The target is an integral membrane protein from Gracilibacillus, and the sequence used here may be just one of its domains.

Target sequence: MQINQFIKQNREDWERLETLITQLQKKKSYAVIEEFQHTYQKVARQLSYSQTYFPNDNVTNYLNEIVAKAHNVLYQSQQSSWKQAYHSFQLNL

The site was almost entirely helical, with nonpolar residues (I3, I7, W14, V59, Y62) alongside a charged stretch (K8, R11, E12, E15, R16) and the loop residue D57. The binder was an antibody Fv, with its heavy chain (HC) and light chain (LC) each numbered sequentially.

Starting design: VH: EVQLVESGGGLVQPGGSLRLSCAASGFTLSKYEMHWVRQAPGKGLEWVAYILTSYSLTDYADSVKGRFTISADTSKNTAYLQMNSLRAEDTAVYYCARLIDRYPFLDSDPKDYWGQGTLVTVSS VL: DIQMTQSPSSLSASVGDRVTITCRASQDVRLKLAWYQQKPGKAPKLLIYSASNLYSGVPSRFSGSGSGTDFTLTISSLQPEDFATYYCQQDGSETITFGQGTKVEIK

This is the structural model for those sequences.
Amino acid sequence: MQINQFIKQNREDWERLETLITQLQKKKSYAVIEEFQHTYQKVARQLSYSQTYFPNDNVTNYLNEIVAKAHNVLYQSQQSSWKQAYHSFQLNL
Amino acid sequence: EVQLVESGGGLVQPGGSLRLSCAASGFTLSKYEMHWVRQAPGKGLEWVAYILTSYSLTDYADSVKGRFTISADTSKNTAYLQMNSLRAEDTAVYYCARLIDRYPFLDSDPKDYWGQGTLVTVSS
Amino acid sequence: DIQMTQSPSSLSASVGDRVTITCRASQDVRLKLAWYQQKPGKAPKLLIYSASNLYSGVPSRFSGSGSGTDFTLTISSLQPEDFATYYCQQDGSETITFGQGTKVEIK
């Protein structure tokens, strides 16, 4: 696949992941976490493709940076989600 | 100093063709998204097309798809808008602009530069 | 194309007034929203990009807020040089669209 087609097909996923990173740092919900995980996996596959076919392009550098940032946020969010779910469960009893 | 200078506007009959030029100075045009934006007399702004030459990326507003073609000549640091099958509703001032980059891998320094525009009049 | 609808289409205000202009996108554009000012016979000037970021050299009385589909431009204390037409612009898709504009006139 040519780099311009790769960019056009996938740019919206990259922008959505950036938005979801910001949303998770402010407020956590199951819907946002689920969409984040799905979008993260898509972009991680796109990074793998870009590393293979465009290894020296700025697109690959960008994807590597955003995937790394998303991974760190996801790990922190999962730990916080356990605490929030526990508190929510207690309040509902 | 960054400058964008549009040229090539004028009077043309319906169904005719015209080519607009946007000469850029102060930056390498091919590295950035370059846009055409038009404004009909007394009306609002309408985006027309963009090009990112370094990645061969282009797109067009629905109102001009199939009739207009955006291109660039990197040796002249100039973008072009080839306008075919012109209609009365294409009458506008046409601006060349470098807008805030939409592709996050390009550059983090936000810049917004506009030319002064060139008038295209499509009239019998 | 994503349709952008501004409200109001025009308004009259006095120097020192707080002015609020809204912009609604027909689809989720996340934070990909800019605000422009245009005076007659001049090219547009960027005020706000990415919904809330003040562009370099723009007075701090201008501010932007919102995300998704609903966005607001606020002028905290209107100045004589702020009488102009204001446009919102989305770049959250492959194509760009502008709102129809809001004309701010002196009362």
């Amino acid at each position: 696949m040519q780099i311009n087609q790769f960019i056009k097909q996938n740019r919206e996923d990259w922008e959505r992941l950036e938005t979801l990173i910001t949303q998770l740092q402010k407020k956590k919900s199951y819907a946002v976490i689920e969409e984040f995980q799905h979008t993260y996996q898509k972009v991680a596959r796109q990074l793998s493709y870009s590393q293979t076919y465009f290894p020296n392009d700025n697109v690959t550098n960008y994807l590597n940076e955003i995937v790394a940032k998303a991974h760190n946020v996801l790990y922190q969010s999962q730990q916080s989600s356990w605490k929030q779910a526990y508190h929510s469960f207690q309040l509902n009893l | 100093e960054v400058q964008l200078v549009e040229s090539g506007g004028g009077l043309v009959q319906p169904g005719g063709s015209l080519r607009l030029s946007c000469a850029a100075s102060g930056f390498t045009l091919s590295k950035y998204e370059m846009h055409w934006v038009r404004q009909a007399p007394g009306k609002g702004l309408e985006w027309v097309a963009y090009i990112l030459t370094s990645y061969s990326l282009t797109d067009y507003a629905d109102s001009v798809k199939g009739r207009f073609t955006i291109s660039a000549d990197t040796s002249k640091n100039t973008a072009y808008l080839q306008m075919n099958s012109l209609r009365a509703e294409d009458t506008a001032v046409y601006y060349c602009a470098r807008l805030i980059d939409r592709y996050p891998f390009l550059d983090s320094d936000p810049k917004d530069y506009w030319g002064q525009g060139t008038l295209v009049t499509v009239s019998s | 194309d994503i349709q952008m609808t501004q409200s109001p289409s025009s308004l009259s205000a006095s120097v020192g007034d707080r002015v609020t202009i809204t912009c609604r996108a027909s689809q989720d554009v996340r934070l990909k929203l800019a605000w422009y000012q245009q005076k007659p016979g001049k090219a547009p000037k960027l005020l706000i990009y990415s919904a809330s970021n003040l562009y370099s050299g723009v007075p701090s009385r201008f501010s932007g807020s919102g995300s998704g589909t609903d966005f607001t431009l606020t002028i905290s204390s209107l100045q004589p040089e702020d009488f102009a037409t204001y446009y919102c612009q989305q770049d959250g898709s492959e194509t760009i669209t502008f709102g129809q504009g809001t004309k701010v006139e002196i009362k």

All structures and binding effects here were computed, and none was tested in the lab. Each variant was built on the running best and compared with it.

The first variant combined HC Y55A, P104L and F105L, and was predicted to weaken binding sharply. HC Y55 in CDR-H2 had rested against target I3, I7, D57 and V59 and hydrogen-bonded to D57. In CDR-H3, P104 had touched target Y62, while F105 had covered target I7, W14, V59 and Y62. With both aromatic rings gone, no reliable complex emerged, though the blame could not be divided among the changes.

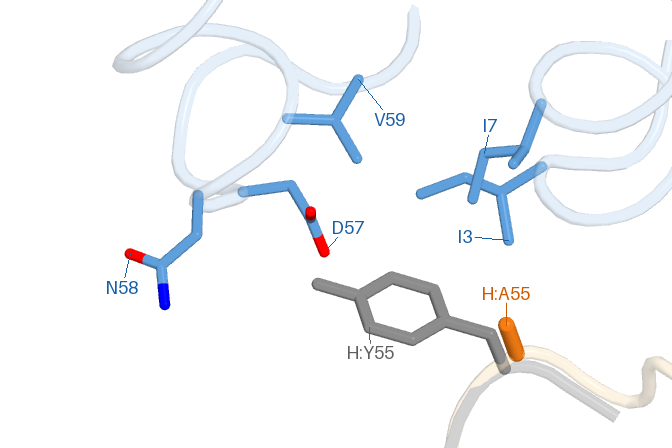
HC Y55A laid onto the earlier design's pose near target I3, I7, D57 and V59, with the old side chain gray, the new one orange and target residues blue. These views use one predicted model apiece and draw its polar contacts as dashes; the text follows the consensus of the predictions, so the two can differ.

HC F105V on its own was predicted to weaken binding. Of the phenylalanine's partners, valine reached only target V59, so it was probably too small for this hydrophobic patch. Backbone hydrogen bonds from HC S56 to target N4 and LC S93 to target R11 also disappeared, and new contacts with target R11, R16 and T19 did not compensate.

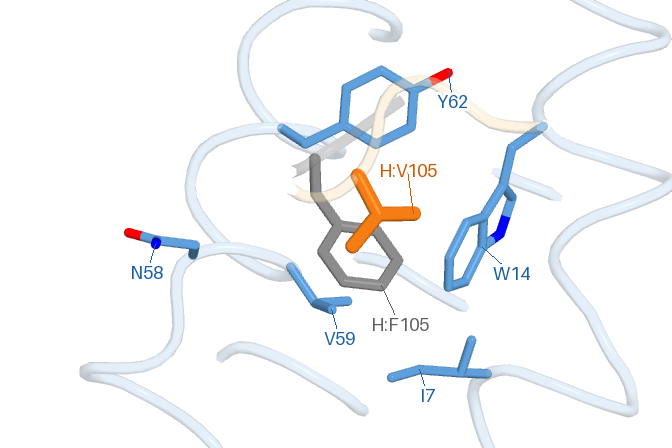
HC F105V with target I7, W14, V59 and Y62.

With HC Y55E, binding was predicted to weaken greatly, and the model could not settle on a pose. Glutamate probably both lost the ring's nonpolar packing and put a negative charge beside target D57.

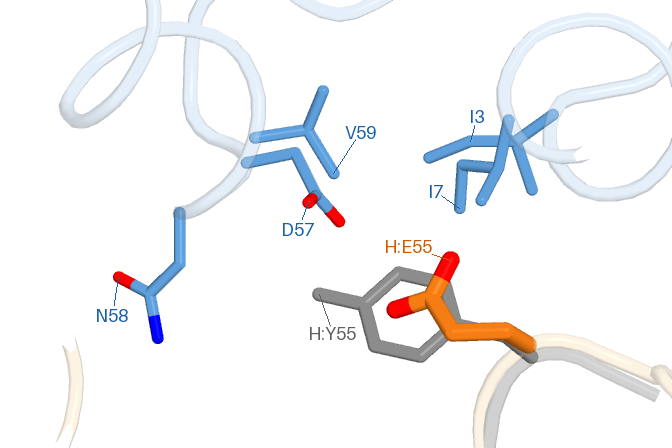
HC Y55E laid onto the earlier design's pose, near target I3, I7, D57 and V59.

Pairing HC Y50F with F105Y was predicted to weaken binding severely, leaving no dependable pose. HC Y50 had only grazed target K8. A new hydroxyl at HC 105 may have fitted poorly in the hydrophobic patch, but the hydroxyl removed at HC 50 could also have mattered.

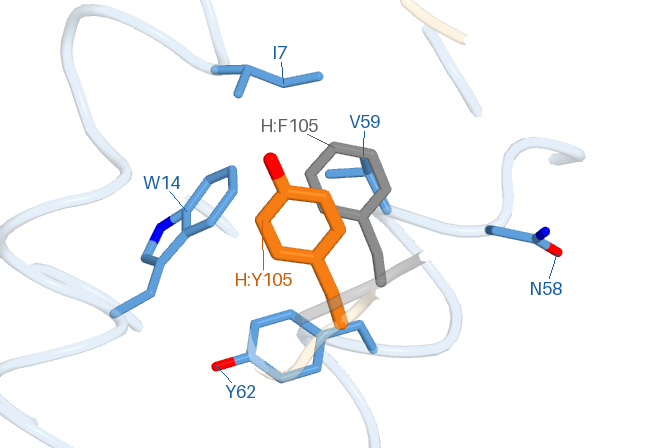
HC F105Y with target I7, W14, V59 and Y62.

HC L57A was predicted to weaken binding substantially. The leucine had lain along target N4, I7 and K8, which span a helical turn. Alanine was probably too short to cover that surface, and the docking became uncertain.

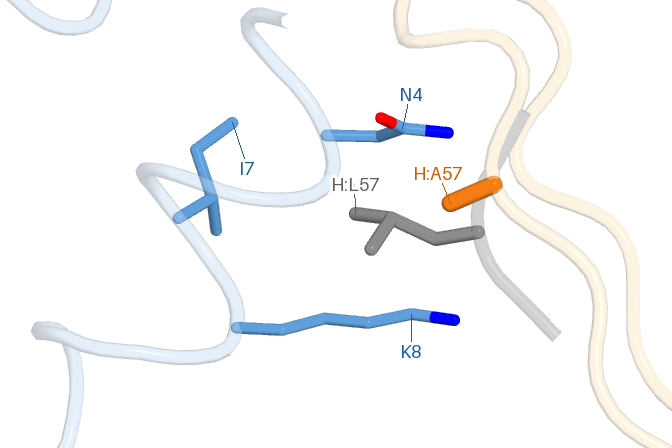
HC L57A with target N4, I7 and K8.

HC Y55K, HC S56H and LC D28N together were predicted to weaken binding greatly. HC S56 had made a backbone hydrogen bond to target N4, whereas LC D28 had no stable partner. Lysine could in principle pair with target D57, but this combination, lacking the tyrosine ring, gave no trustworthy complex.

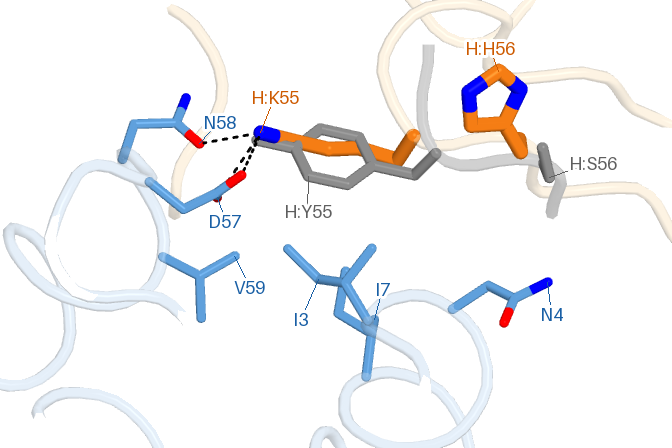
HC Y55K and S56H with target I3, N4, I7, D57 and V59.

The combination of HC L57S, P104L and F105H was predicted to weaken binding drastically, with no clear pose. Both residues made more polar had touched target I7, so lost hydrophobic cover was a plausible cause. Replacing the rigid proline may also have reshaped CDR-H3.

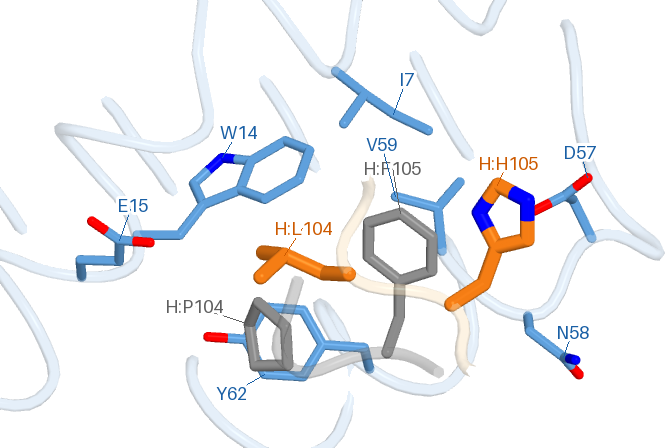
HC F105H and P104L with target I7, W14, V59 and Y62.

HC Y55F was predicted to weaken binding sharply. It kept the ring and removed only the hydroxyl, yet the complex could no longer be placed reliably. That suggested the hydrogen bond to target D57 mattered alongside the packing.

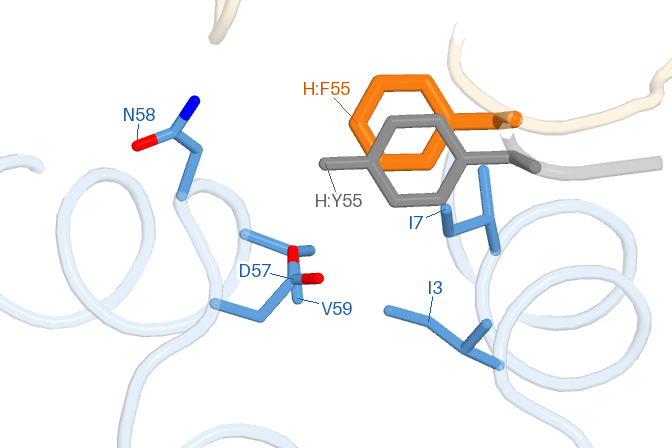
HC Y55F with target I3, I7, D57 and V59.

For HC L57F, HC F105R and LC I96Y, the prediction was much weaker binding and no settled pose. Phenylalanine may have crowded the helix at target N4, I7 and K8, and arginine brought charge to the patch around target W14. LC I96 had made no lasting target contact, and no single change could be singled out.

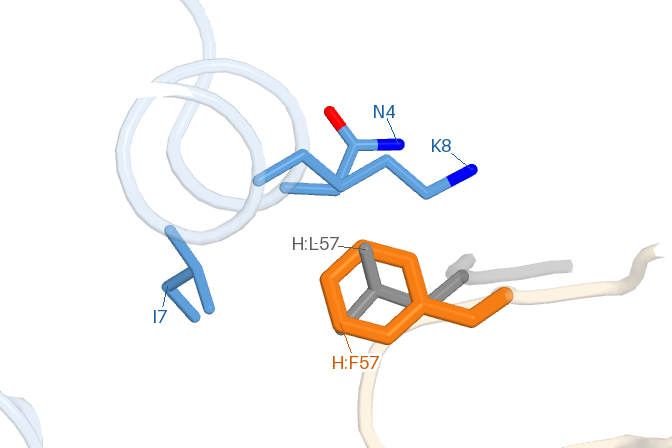
HC L57F with target N4, I7 and K8.

HC S56D was predicted to strengthen binding, and it became the running best. The backbone hydrogen bond to target N4 was present before and after, so the contacts did not explain the gain. A negative charge may suit a helix carrying K8 and R11, but no new salt bridge appeared.

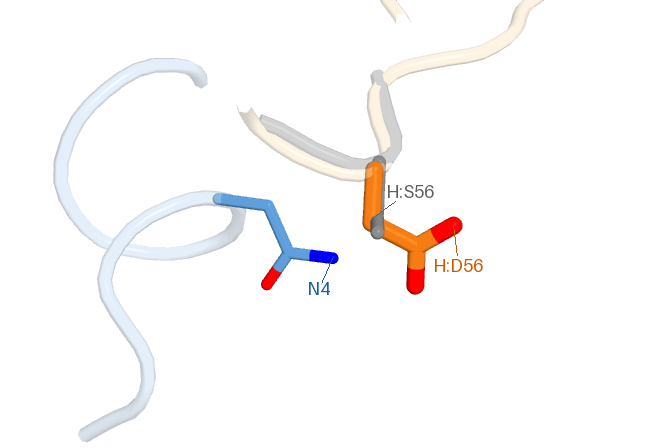
HC S56D with target N4.

HC R102F with LC K32H was predicted to weaken binding severely, and the pose became unreliable. HC R102 had sat close to the like-charged target R11, while LC K32 had lain against target E15 and formed a salt bridge with it. Losing that bridge may have outweighed any relief from repulsion, although neither change was tested alone.

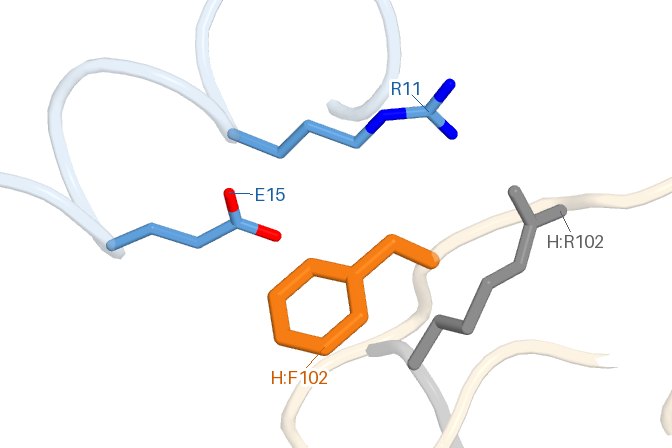
HC R102F with target R11 and E15.

HC T58I with LC R30M was predicted to strengthen binding, and both were carried forward. HC 58 kept its backbone hydrogen bond to target K8. In CDR-L1, methionine traded the arginine's salt bridge with target E15 for packing against E15 and R16. LC D28 gained a salt bridge with target R16, perhaps helped by the removal of a nearby positive charge. HC R102 also gained a backbone hydrogen bond to target R11, although LC K32 now approached that like charge. Neither change could be credited separately.

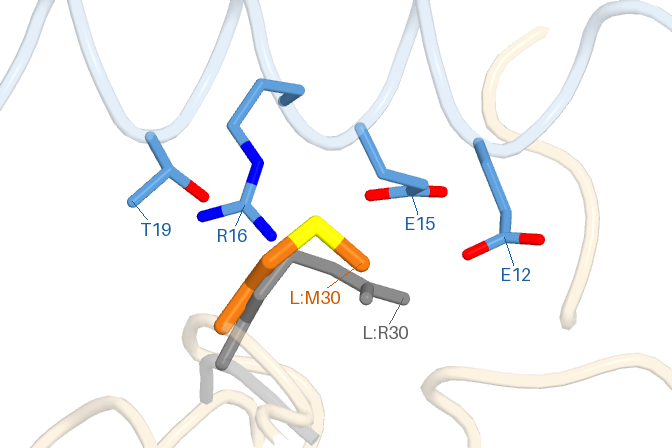
LC R30M with target E12, E15, R16 and T19.

LC G92L was predicted to leave binding about the same and was not kept at this stage. Glycine in CDR-L3 had only brushed target R11 and E12, whereas leucine lay against E12 and E15 and made a backbone hydrogen bond to R11. LC E94 bridged to target R11 and LC K32 no longer crowded it, but HC R102 and LC D91 lost their backbone hydrogen bonds to it. The gains and losses apparently canceled.

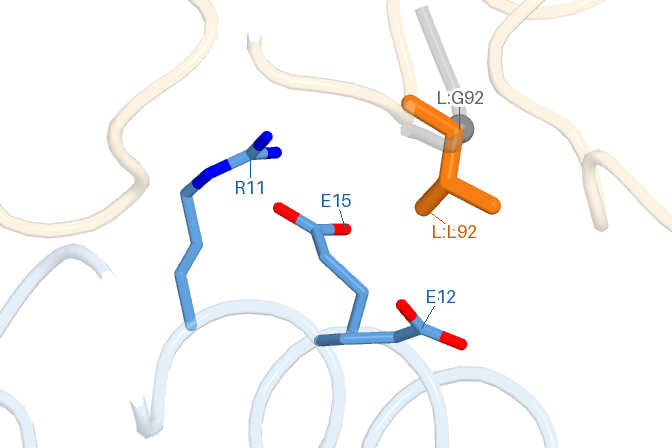
LC G92L with target R11, E12 and E15.

Together, HC F105W and LC M30Q were predicted to weaken binding greatly. Tryptophan kept the phenylalanine's partners and added target N58, but glutamine retained only target R16, losing E15. The salt bridge from LC D28 to target R16 and the backbone hydrogen bond from HC R102 to target R11 also went. Either the bulkier ring or the more polar LC 30 could have been responsible.

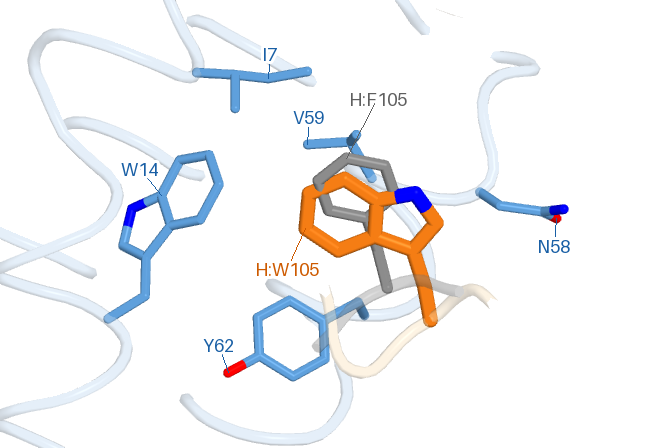
HC F105W with target I7, W14, N58, V59 and Y62.

HC D112E, LC K32R and LC G92L were jointly predicted to strengthen binding, making this variant the running best. LC R32 kept the packing and salt bridge with target E15 without the lysine's close approach to R11. LC L92 repeated its earlier contacts, and target R11 exchanged its bonds with HC R102 and LC D91 for ones with LC L92 and E94. HC 112 had no steady target contact in either form. Since G92L alone had been neutral, the gain probably needed at least one of the other changes.

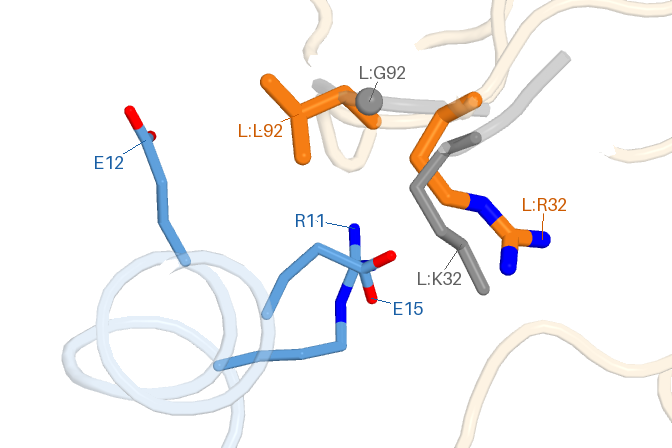
LC K32R and G92L with target R11, E12 and E15.

HC S108D was predicted to make little difference to binding and was dropped. Neither serine nor aspartate at this CDR-H3 position engaged the target consistently.

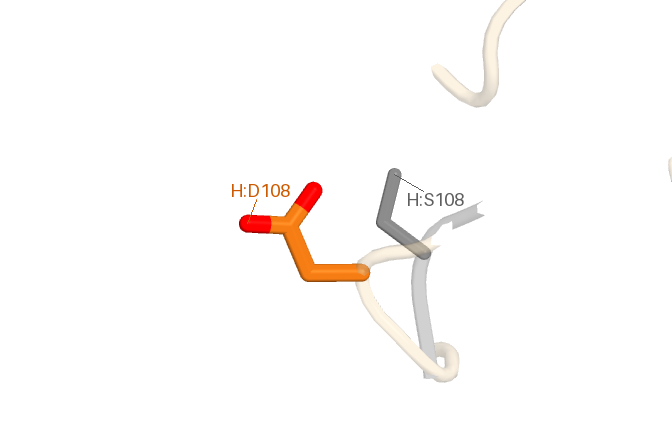
HC S108D, with no target residue close enough to be drawn.

Combining HC Y55I, D56L and Y103F was predicted to weaken binding sharply and gave no credible pose. HC D56 had hydrogen-bonded through the backbone to target N4, and HC Y103 had lain against target I7 and R11. Isoleucine at HC 55 could not hydrogen-bond to target D57, a likely contributor given the Y55F result.

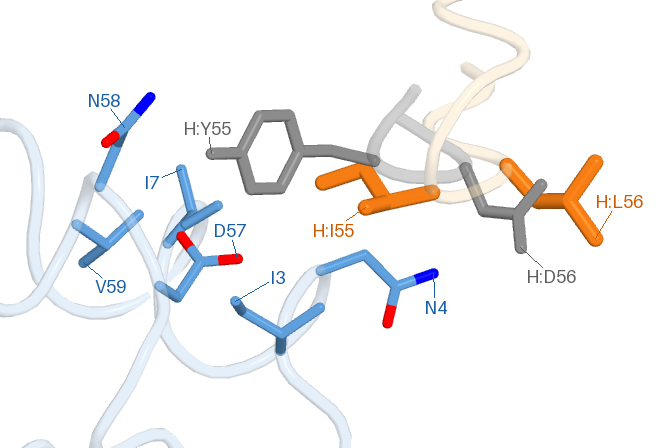
HC Y55I and D56L laid onto the earlier design's pose, near target I3, N4, I7, D57 and V59.

HC F105R, LC L92S and LC E94T were predicted to weaken binding substantially. The pose shifted, with arginine leaving the hydrophobic patch for a salt bridge with target E18. The smaller LC residues only skimmed the target and lost their bonds to R11. HC E33, Y50 and Y103 picked up that arginine, but CDR-H2 lost its backbone hydrogen bonds to target N4 and K8, and HC Y103 left target I7. The new polar contacts apparently could not replace what was lost.

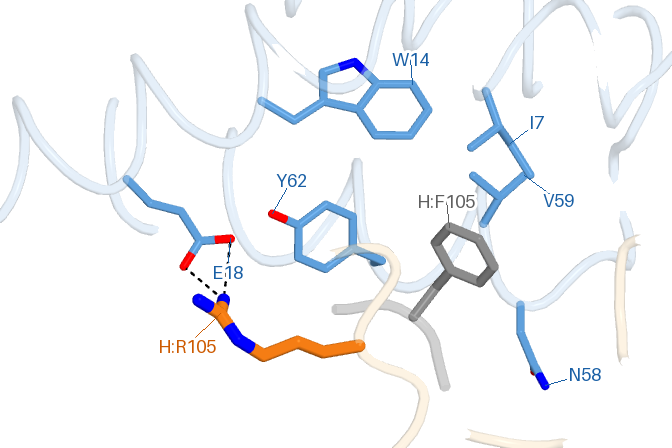
HC F105R with target I7, W14, E18, V59 and Y62.

The best design overall carried HC S56D, T58I and D112E with LC R30M, K32R and G92L. It had a confidently modeled interface and was predicted to bind far more strongly than the start.

Final design: VH: EVQLVESGGGLVQPGGSLRLSCAASGFTLSKYEMHWVRQAPGKGLEWVAYILTSYDLIDYADSVKGRFTISADTSKNTAYLQMNSLRAEDTAVYYCARLIDRYPFLDSDPKEYWGQGTLVTVSS VL: DIQMTQSPSSLSASVGDRVTITCRASQDVMLRLAWYQQKPGKAPKLLIYSASNLYSGVPSRFSGSGSGTDFTLTISSLQPEDFATYYCQQDLSETITFGQGTKVEIK

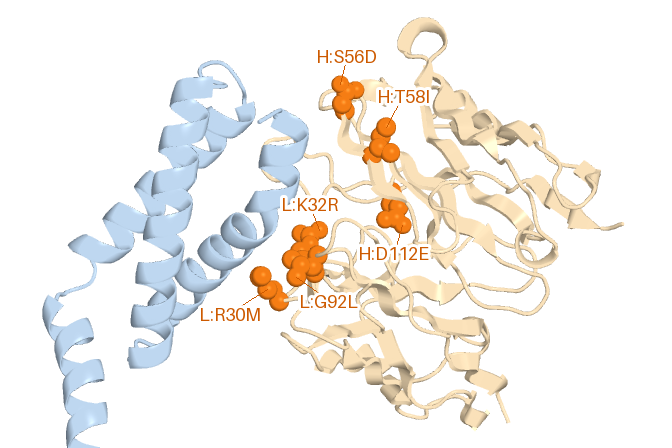
The whole final complex, with the target pale blue, the binder pale orange and side chains that differ from the start as orange spheres.

For this target, the predictions favored keeping the heavy chain's hydrophobic cover around target I7. That meant tyrosine at HC 55 for both packing and the hydrogen bond to target D57, leucine at HC 57 along the helix, and phenylalanine at HC 105 against target W14, V59 and Y62. Every variant that altered one of these fared worse, so shrinking them, adding charge or removing the tyrosine hydroxyl looked like things to avoid. Aspartate was favored over serine at HC 56.

On the charged stretch, the predictions favored pairing target K8 with HC D59, R11 with LC E94, E15 with LC R32, and R16 with LC D28. Nonpolar side chains at LC 30 and 92 covered target E12 and E15. Support for this arrangement came from combinations of changes, and extra contacts alone did not reliably strengthen predicted binding.